An arginine in a short stretch of helix, just past a loop rich in positive charge, marked the site studied here on an arsenate reductase family protein from a Myxococcales bacterium. The binder was a nanobody of 112 residues. All structures and binding effects described here were predicted by computer, and none was measured in a laboratory.

Target sequence: MITLYGIPNCGSVKKAKDWLKDKGIDFQEVNWKKRPITRSEMSRFVEVKGLDVILNRRGMTWRKLGLKDQNLSPGELLDQLLEHQGLMKRPVIDKGGALIVGYDADAYEDFF

Starting nanobody: EVQLVESGGGLVQAGGSLRLSCVASGIISSNNALAWYRQPPGNERDWVATIEGGYTIYADSVKGRFTVSRDNAKNTLYLQMNSLEPEDTATYYCWDITLDIWGQGTLVTVSS

A model of the two together, with the target as the first chain:
Amino acid sequence: MITLYGIPNCGSVKKAKDWLKDKGIDFQEVNWKKRPITRSEMSRFVEVKGLDVILNRRGMTWRKLGLKDQNLSPGELLDQLLEHQGLMKRPVIDKGGALIVGYDADAYEDFF
Amino acid sequence: EVQLVESGGGLVQAGGSLRLSCVASGIISSNNALAWYRQPPGNERDWVATIEGGYTIYADSVKGRFTVSRDNAKNTLYLQMNSLEPEDTATYYCWDITLDIWGQGTLVTVSS
Repeated sequence: MITLYGIPNCGSVKKAKDWLKDKGIDFQEVNWKKRPITRSEMSRFVEVKGLDVILNRRGMTWRKLGLKDQNLSPGELLDQLLEHQGLMKRPVIDKGGALIVGYDADAYEDFF
Repeated sequence: EVQLVESGGGLVQAGGSLRLSCVASGIISSNNALAWYRQPPGNERDWVATIEGGYTIYADSVKGRFTVSRDNAKNTLYLQMNSLEPEDTATYYCWDITLDIWGQGTLVTVSS
């Protein structure tokens, strides 16, 4: 089972979906604006890839929330991710428990 | 096979309150992600709130007005809706995201 997490209006998400379709790879899509990523799902993303990979510290949501100045613990950062899922890099693709984050066609060739 | 049944919908004046219930026919793990969704007339189903292991998150449009909770002993999910507005008019559905099981829906009509 392959599941892609993201939002449909994101360029990286579109590129990832187009790549998968061109290769004939079936996947389920989770648009987190319509179905928020669950705590169990987000916790596993962070456990497998780490906060530095999962968090988008360069995005507008990070800046608007002022998180840099708050010195949050890993658990508090997970709570922020759950509350504001735009903090997550996109897409996140789950292939049978293995994760890949963002779009990178060369990495996708090795992963899939 | 677990079934979900919503109740508590009805007609209420703007500014009023309603409490919705979603009763499961069997045991649902306390760790399952449970959610409320709503479908306004002529529109798509929209996410309202999620509860998972006591952790709660809300759509921006309902924060501060709606509270999701559950009673694990009764296999029941609740949605307390306060300060209701006409735009809250919708059929409300509960969803066990973990089991992918939906209820039948309960209609809430908020009159001005």

Residues are numbered sequentially along each chain, with no antibody numbering scheme. The arginine was the target's R39. The site also included the loop from K34 to T38, and the helical residues S40, L82, E83 and Q85.

The nanobody's framework formed salt bridges from E44 to target K34 and from K63 to target E83. It also hydrogen-bonded through Y37 to the target's K34 backbone and rested W47 against target P36. From the binding loops, A33 of CDR1 touched target T38, W95 and I97 of CDR3 lay along target R35, and E52 and Y55 of CDR2 met target R39.

Each trial made one replacement in the incumbent, the best design up to that point, and was compared with it.

## Trial 1: E52->N

With E52->N in place, the binder appeared in the prediction to underperform the incumbent. The CDR2 glutamate had lain against target T38 and R39, hydrogen-bonding to the backbone of R39 and S40 and to the S40 side chain. Asparagine is shorter and uncharged, so it may have served those donors less well, though the variant could not be placed reliably on the target. E52 stayed.

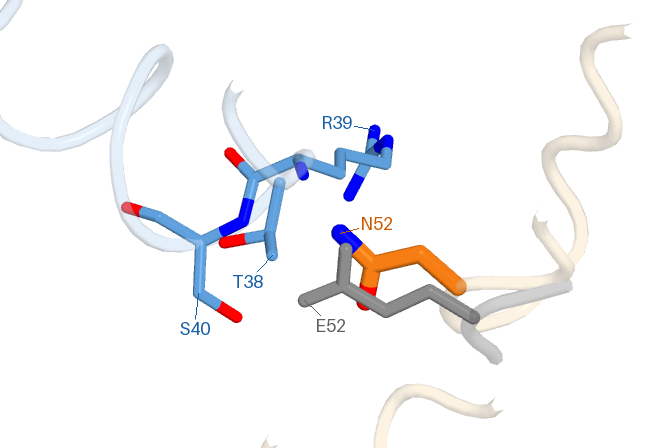
Binder E52->N, laid onto the earlier design's pose near target T38, R39 and S40, with the old side chain gray, the new one orange and target residues blue. Each close-up shows one of several predicted models, with close polar atoms joined by dashes; the text goes by what most predictions agree on, which may be fewer bonds.

## Trial 2: I97->V

Given I97->V, the variant was expected to fall short of the incumbent in binding the target. In CDR3, isoleucine had rested against target R35 and T38. Valine keeps the branched shape with one carbon fewer, which perhaps left it short of that surface. Its binding arrangement was uncertain, and I97 was kept.

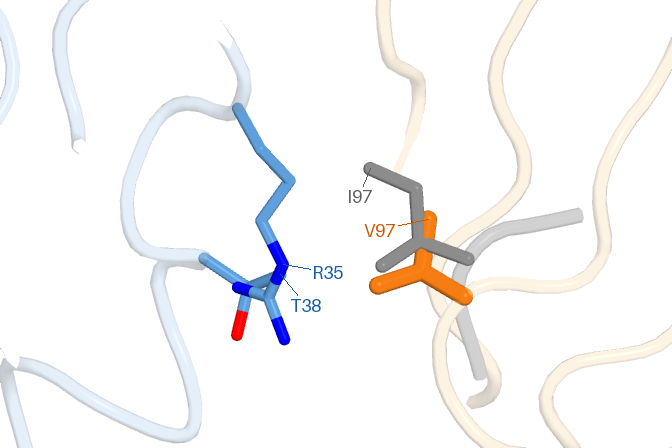
Binder I97->V beside target R35 and T38.

## Trial 3: Y55->L

With Y55->L, the binder's predicted hold on the target loosened. The CDR2 tyrosine had touched both R39 and L82 of the target. Although leucine is hydrophobic, it lacks the flat ring that can lie along an arginine side chain. That explanation was only an inference, since no dependable model of the complex emerged. Tyrosine remained.

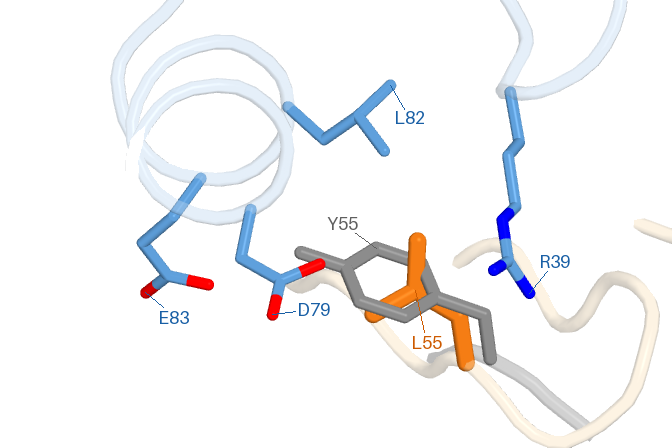
Binder Y55->L with target R39, D79, L82 and E83.

## Trial 4: Y55->Q

For the binder in complex with the target, Y55->Q was predicted to be an affinity-reducing change. Glutamine offers hydrogen bonds, but much less nonpolar surface than tyrosine had presented to target R39 and L82. Its own contacts could not be established, and the starting design remained the incumbent.

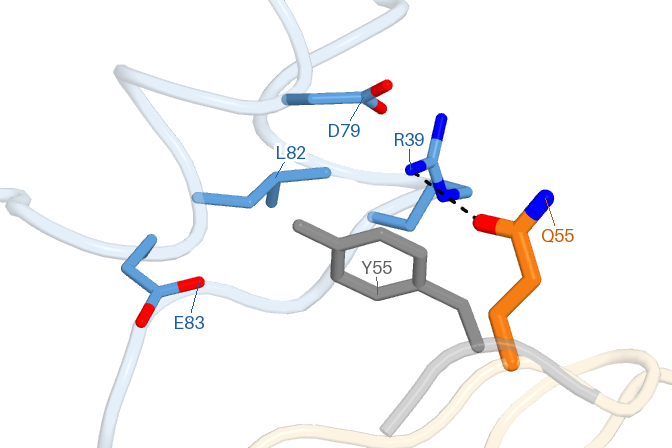
Binder Y55->Q near target R39, D79, L82 and E83.

## Trial 5: I57->L

In simulations of the complex, the I57->L variant bound far more favorably than the incumbent. This CDR2 isoleucine had only grazed target L82 and E83, whereas leucine settled against target P36 and E83. The two side chains have the same atoms, but leucine branches one carbon farther from the backbone. That shape probably let it fit between the target's loop and helix. The variant became the incumbent.

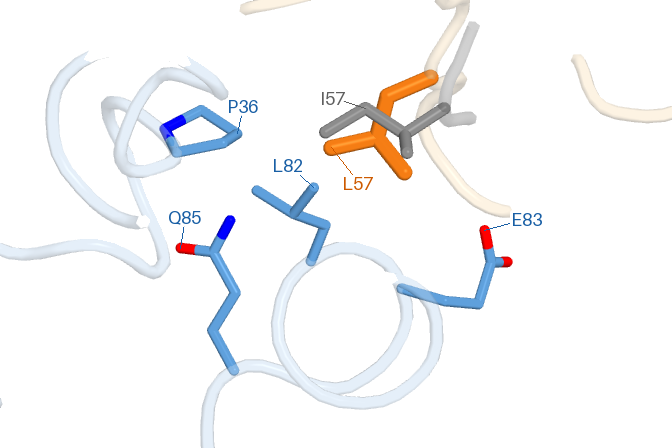
Binder I57->L among target P36, L82, E83 and Q85.

## Trial 6: Y55->V

With Y55->V, the binder was predicted to grip the target far worse. Valine was presumably too short to span target R39 and L82 as the tyrosine ring had, although the model left its position in doubt. The incumbent kept Y55 alongside its new L57.

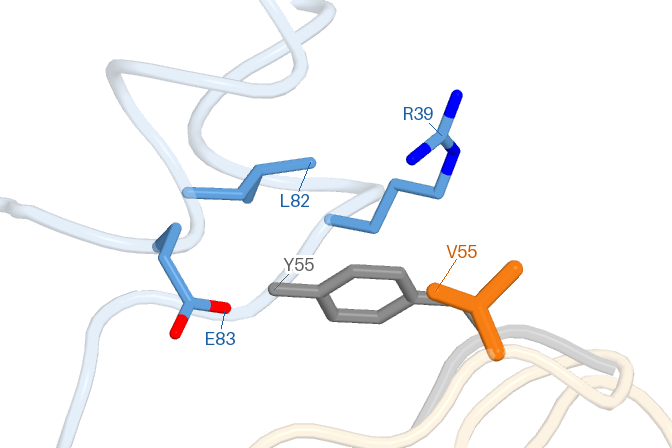
Binder Y55->V beside target R39, L82 and E83.

## Trial 7: I97->S

With I97->S in place, the modelled binder appeared to underperform the incumbent by a wide margin. Serine removed most of the bulk that had met target R35 and T38, and no trustworthy placement was found. Together with the valine result, this suggested that the position tolerated shrinking poorly. Isoleucine stayed.

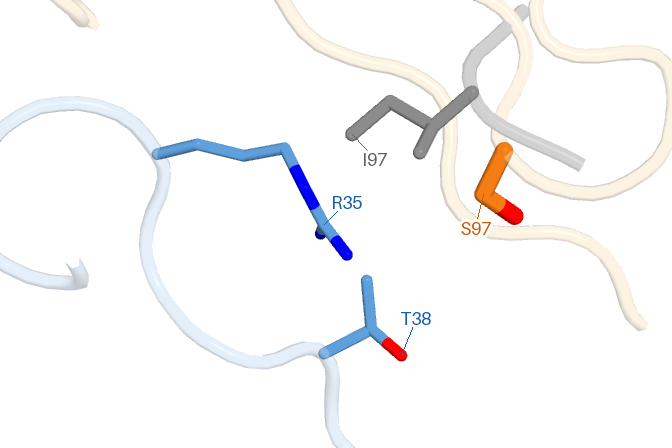
Binder I97->S near target R35 and T38.

## Trial 8: L57->R

Given L57->R, the variant was expected to fall far short of the incumbent. Arginine lay against target L82 and hydrogen-bonded to its backbone, but gave up leucine's contacts with target P36 and E83. The binder's Y55 also lost touch with L82. No salt bridge formed with the nearby E83, and the new hydrogen bond apparently did not repay the lost fit. L57 was retained.

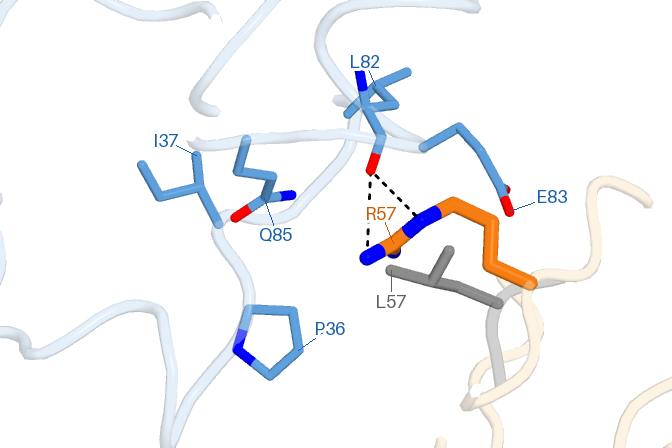
Binder L57->R with target P36, I37, L82, E83 and Q85.

## Trial 9: Y55->W

With Y55->W, the binder's computed hold on the target tightened greatly. Tryptophan preserved tyrosine's contacts with target R39 and L82 and extended to T38, while the binder's E52 gained close contact with target S40. The broader double ring probably covered this patch more fully, and such a ring is well suited to lying against arginine. This design, carrying W55 and L57, became the incumbent.

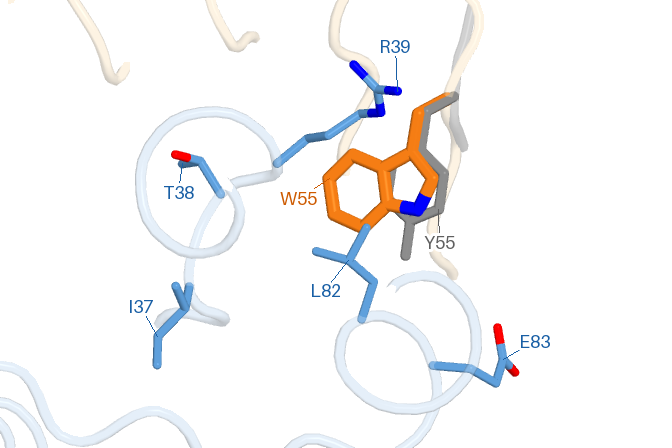
Binder Y55->W among target I37, T38, R39, L82 and E83.

## Trial 10: W55->N

W55->N was predicted to be a strongly affinity-reducing change. Asparagine still touched target R39, but reached neither T38 nor L82, and the binder's L57 came away from target P36. The large ring may therefore have both covered the target and helped to seat its neighbor. W55 stayed.

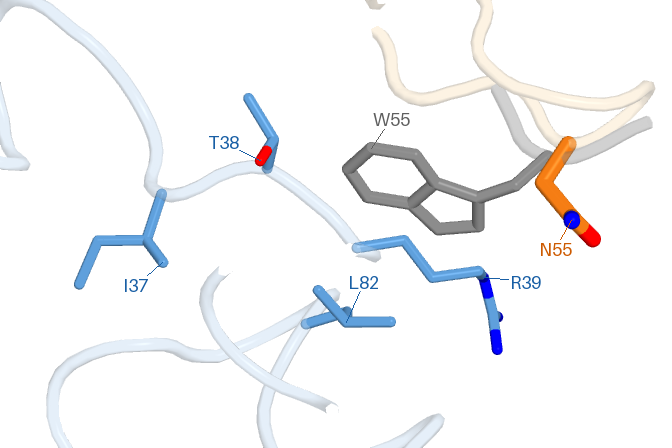
Binder W55->N near target I37, T38, R39 and L82.

## Trial 11: L57->Y

In simulations, the L57->Y variant bound far less favorably than the incumbent. Tyrosine hydrogen-bonded to target R39 and lay against D79, L82 and E83, but abandoned P36. Elsewhere in the binder, W55 lost target T38 and L82, and E52 traded close contact with target S40 for T38. The new ring seemed to make its contacts at the tryptophan's expense, showing why a replacement should be judged together with its neighbors. Leucine was kept.

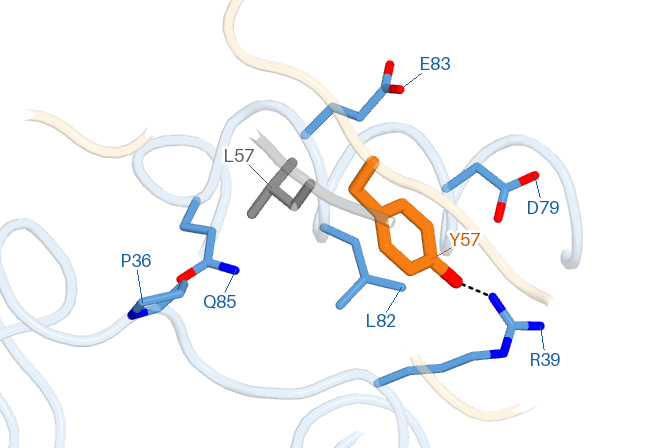
Binder L57->Y with target P36, R39, D79, L82, E83 and Q85.

## Trial 12: L57->F

With L57->F, the binder was computed to grip the target much worse. Phenylalanine lacks tyrosine's hydroxyl, so that group alone was unlikely to explain the previous result. A rigid ring may simply have fitted poorly where leucine met target P36 and E83, though this complex was too uncertain to confirm it. The incumbent stood.

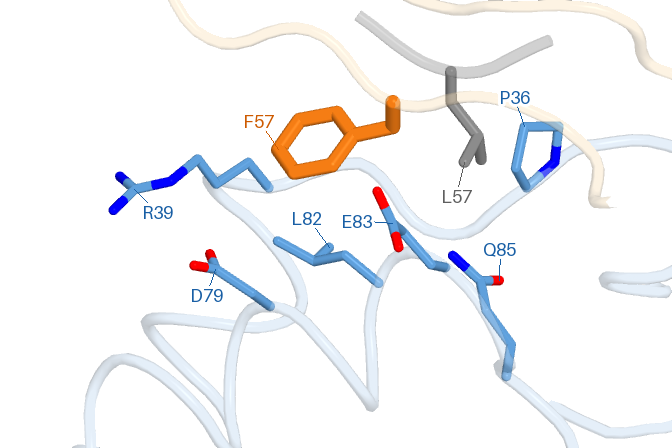
Binder L57->F near target P36, R39, D79, L82, E83 and Q85.

## Trial 13: L57->G

With L57->G in place, the binder appeared in the model to trail far behind the incumbent. Glycine left no side chain to meet target P36 and E83, and could also have made CDR2 more flexible. No reliable arrangement was obtained, but avoiding bulk was evidently not enough at this position. L57 remained.

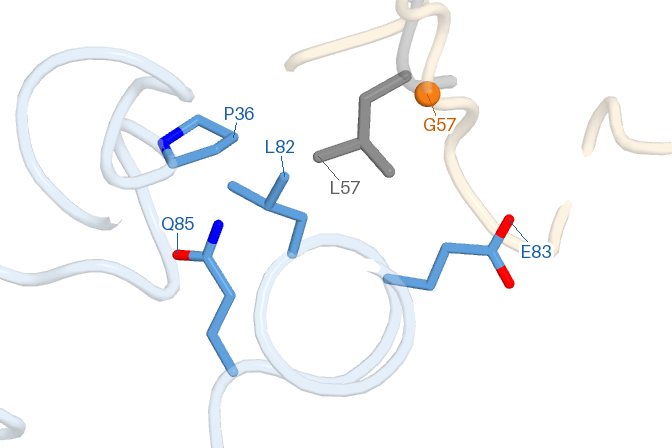
Binder L57->G beside target P36, L82, E83 and Q85.

## Trial 14: W55->R

Given W55->R, the variant was expected to bind far more weakly than the incumbent. Arginine is long, but lacks the broad ring that had covered target T38, R39 and L82. It would also bring a positive charge close to the target's own R39. Its contacts were unresolved, and tryptophan was retained.

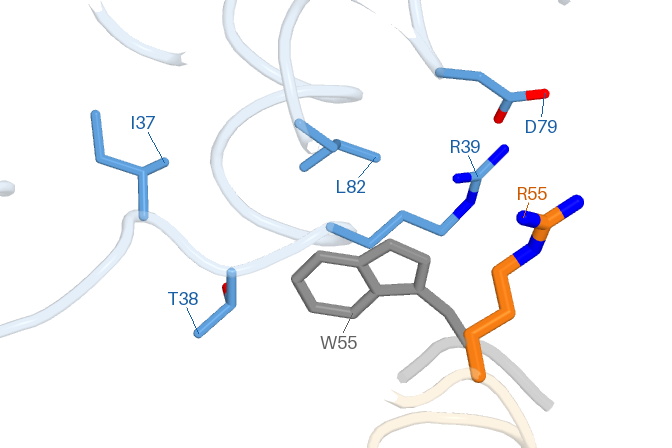
Binder W55->R with target I37, T38, R39, D79 and L82.

## Trial 15: W55->E

With W55->E, the predicted hold on the target loosened sharply. Glutamate could in principle pair with target R39, but the modelling gave no firm picture of the complex. Since both charges had fared badly here, as had the smaller neutral side chains, loss of aromatic surface was the simplest shared explanation. W55 stayed.

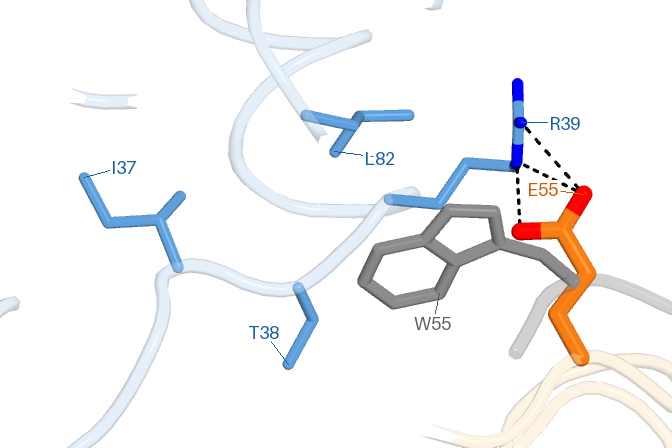
Binder W55->E near target I37, T38, R39 and L82.

## Trial 16: I97->Y

For the complex, I97->Y was predicted to be an affinity-enhancing change. Tyrosine kept isoleucine's contacts with target R35 and T38 and added a hydrogen bond to the backbone of target P36. The binder's E52 lost its close packing with target R39 and S40 but retained its hydrogen bonds. Greater reach and a polar tip probably outweighed that loss, and Y97 joined W55 and L57 in the incumbent.

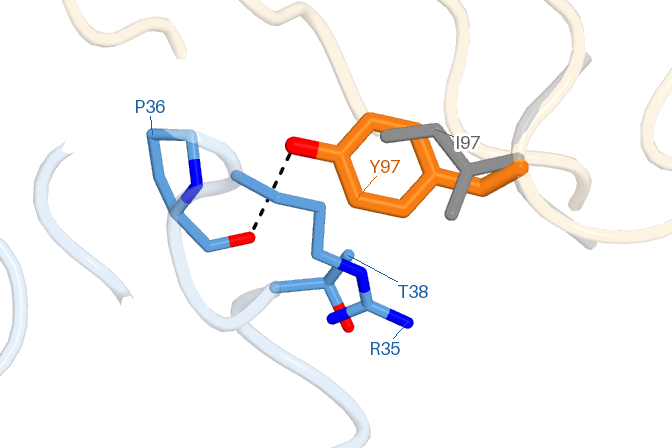
Binder I97->Y among target R35, P36 and T38.

## Trial 17: L57->Y

In simulations with Y97 now present, the L57->Y variant again bound far less favorably than the incumbent. This time no credible placement showed what had replaced leucine's contacts with target P36 and E83. The change in CDR3 had apparently made the position no more welcoming to a ring, and L57 was kept.

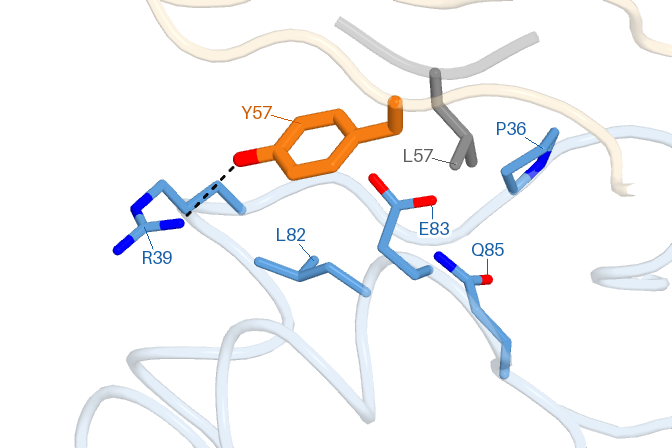
Binder L57->Y in the Y97 design, near target P36, R39, L82, E83 and Q85.

## The resulting design

The best design overall came from trial 16 and carried Y55->W + I57->L + I97->Y. It was predicted to bind far better than the starting nanobody, and its interface was modelled with confidence.

Final sequence: EVQLVESGGGLVQAGGSLRLSCVASGIISSNNALAWYRQPPGNERDWVATIEGGWTLYADSVKGRFTVSRDNAKNTLYLQMNSLEPEDTATYYCWDYTLDIWGQGTLVTVSS

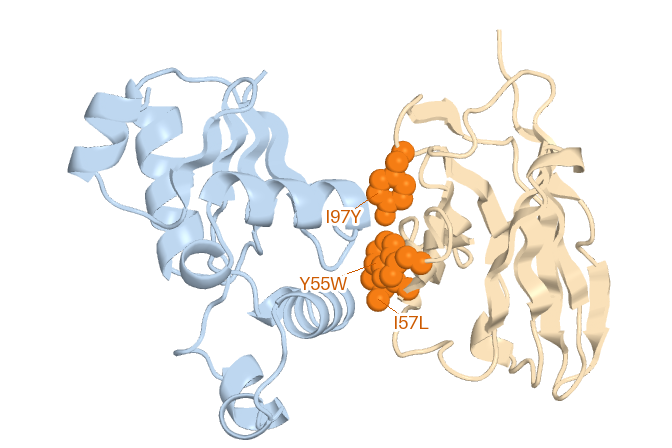
The whole final complex, with the target pale blue, the binder pale orange and the side chains that differ from the start as orange spheres.

## What this target wants from a binder

The predictions favored a large aromatic side chain at binder position 55, with tryptophan best, covering target T38, R39 and L82. Beside it, position 57 did best with leucine, whose size and branching suited target P36 and E83. At position 97, tyrosine was preferred, lying along target R35 and T38 and hydrogen-bonding to the P36 backbone. Position 52 favored glutamate, which hydrogen-bonded to target R39 and S40, though asparagine was the only alternative tried.

The binder's A33, Y37, E44, W47, K63 and W95 supplied the rest of the interface, including the salt bridges to target K34 and E83. They were never varied, so their preferences remained unknown.

The predictions argued against nonaromatic side chains at 55, whether hydrophobic, polar or charged, and against shrinking 97. At 57 they disfavored isoleucine, glycine, arginine and aromatic rings, even where the replacement made a new hydrogen bond.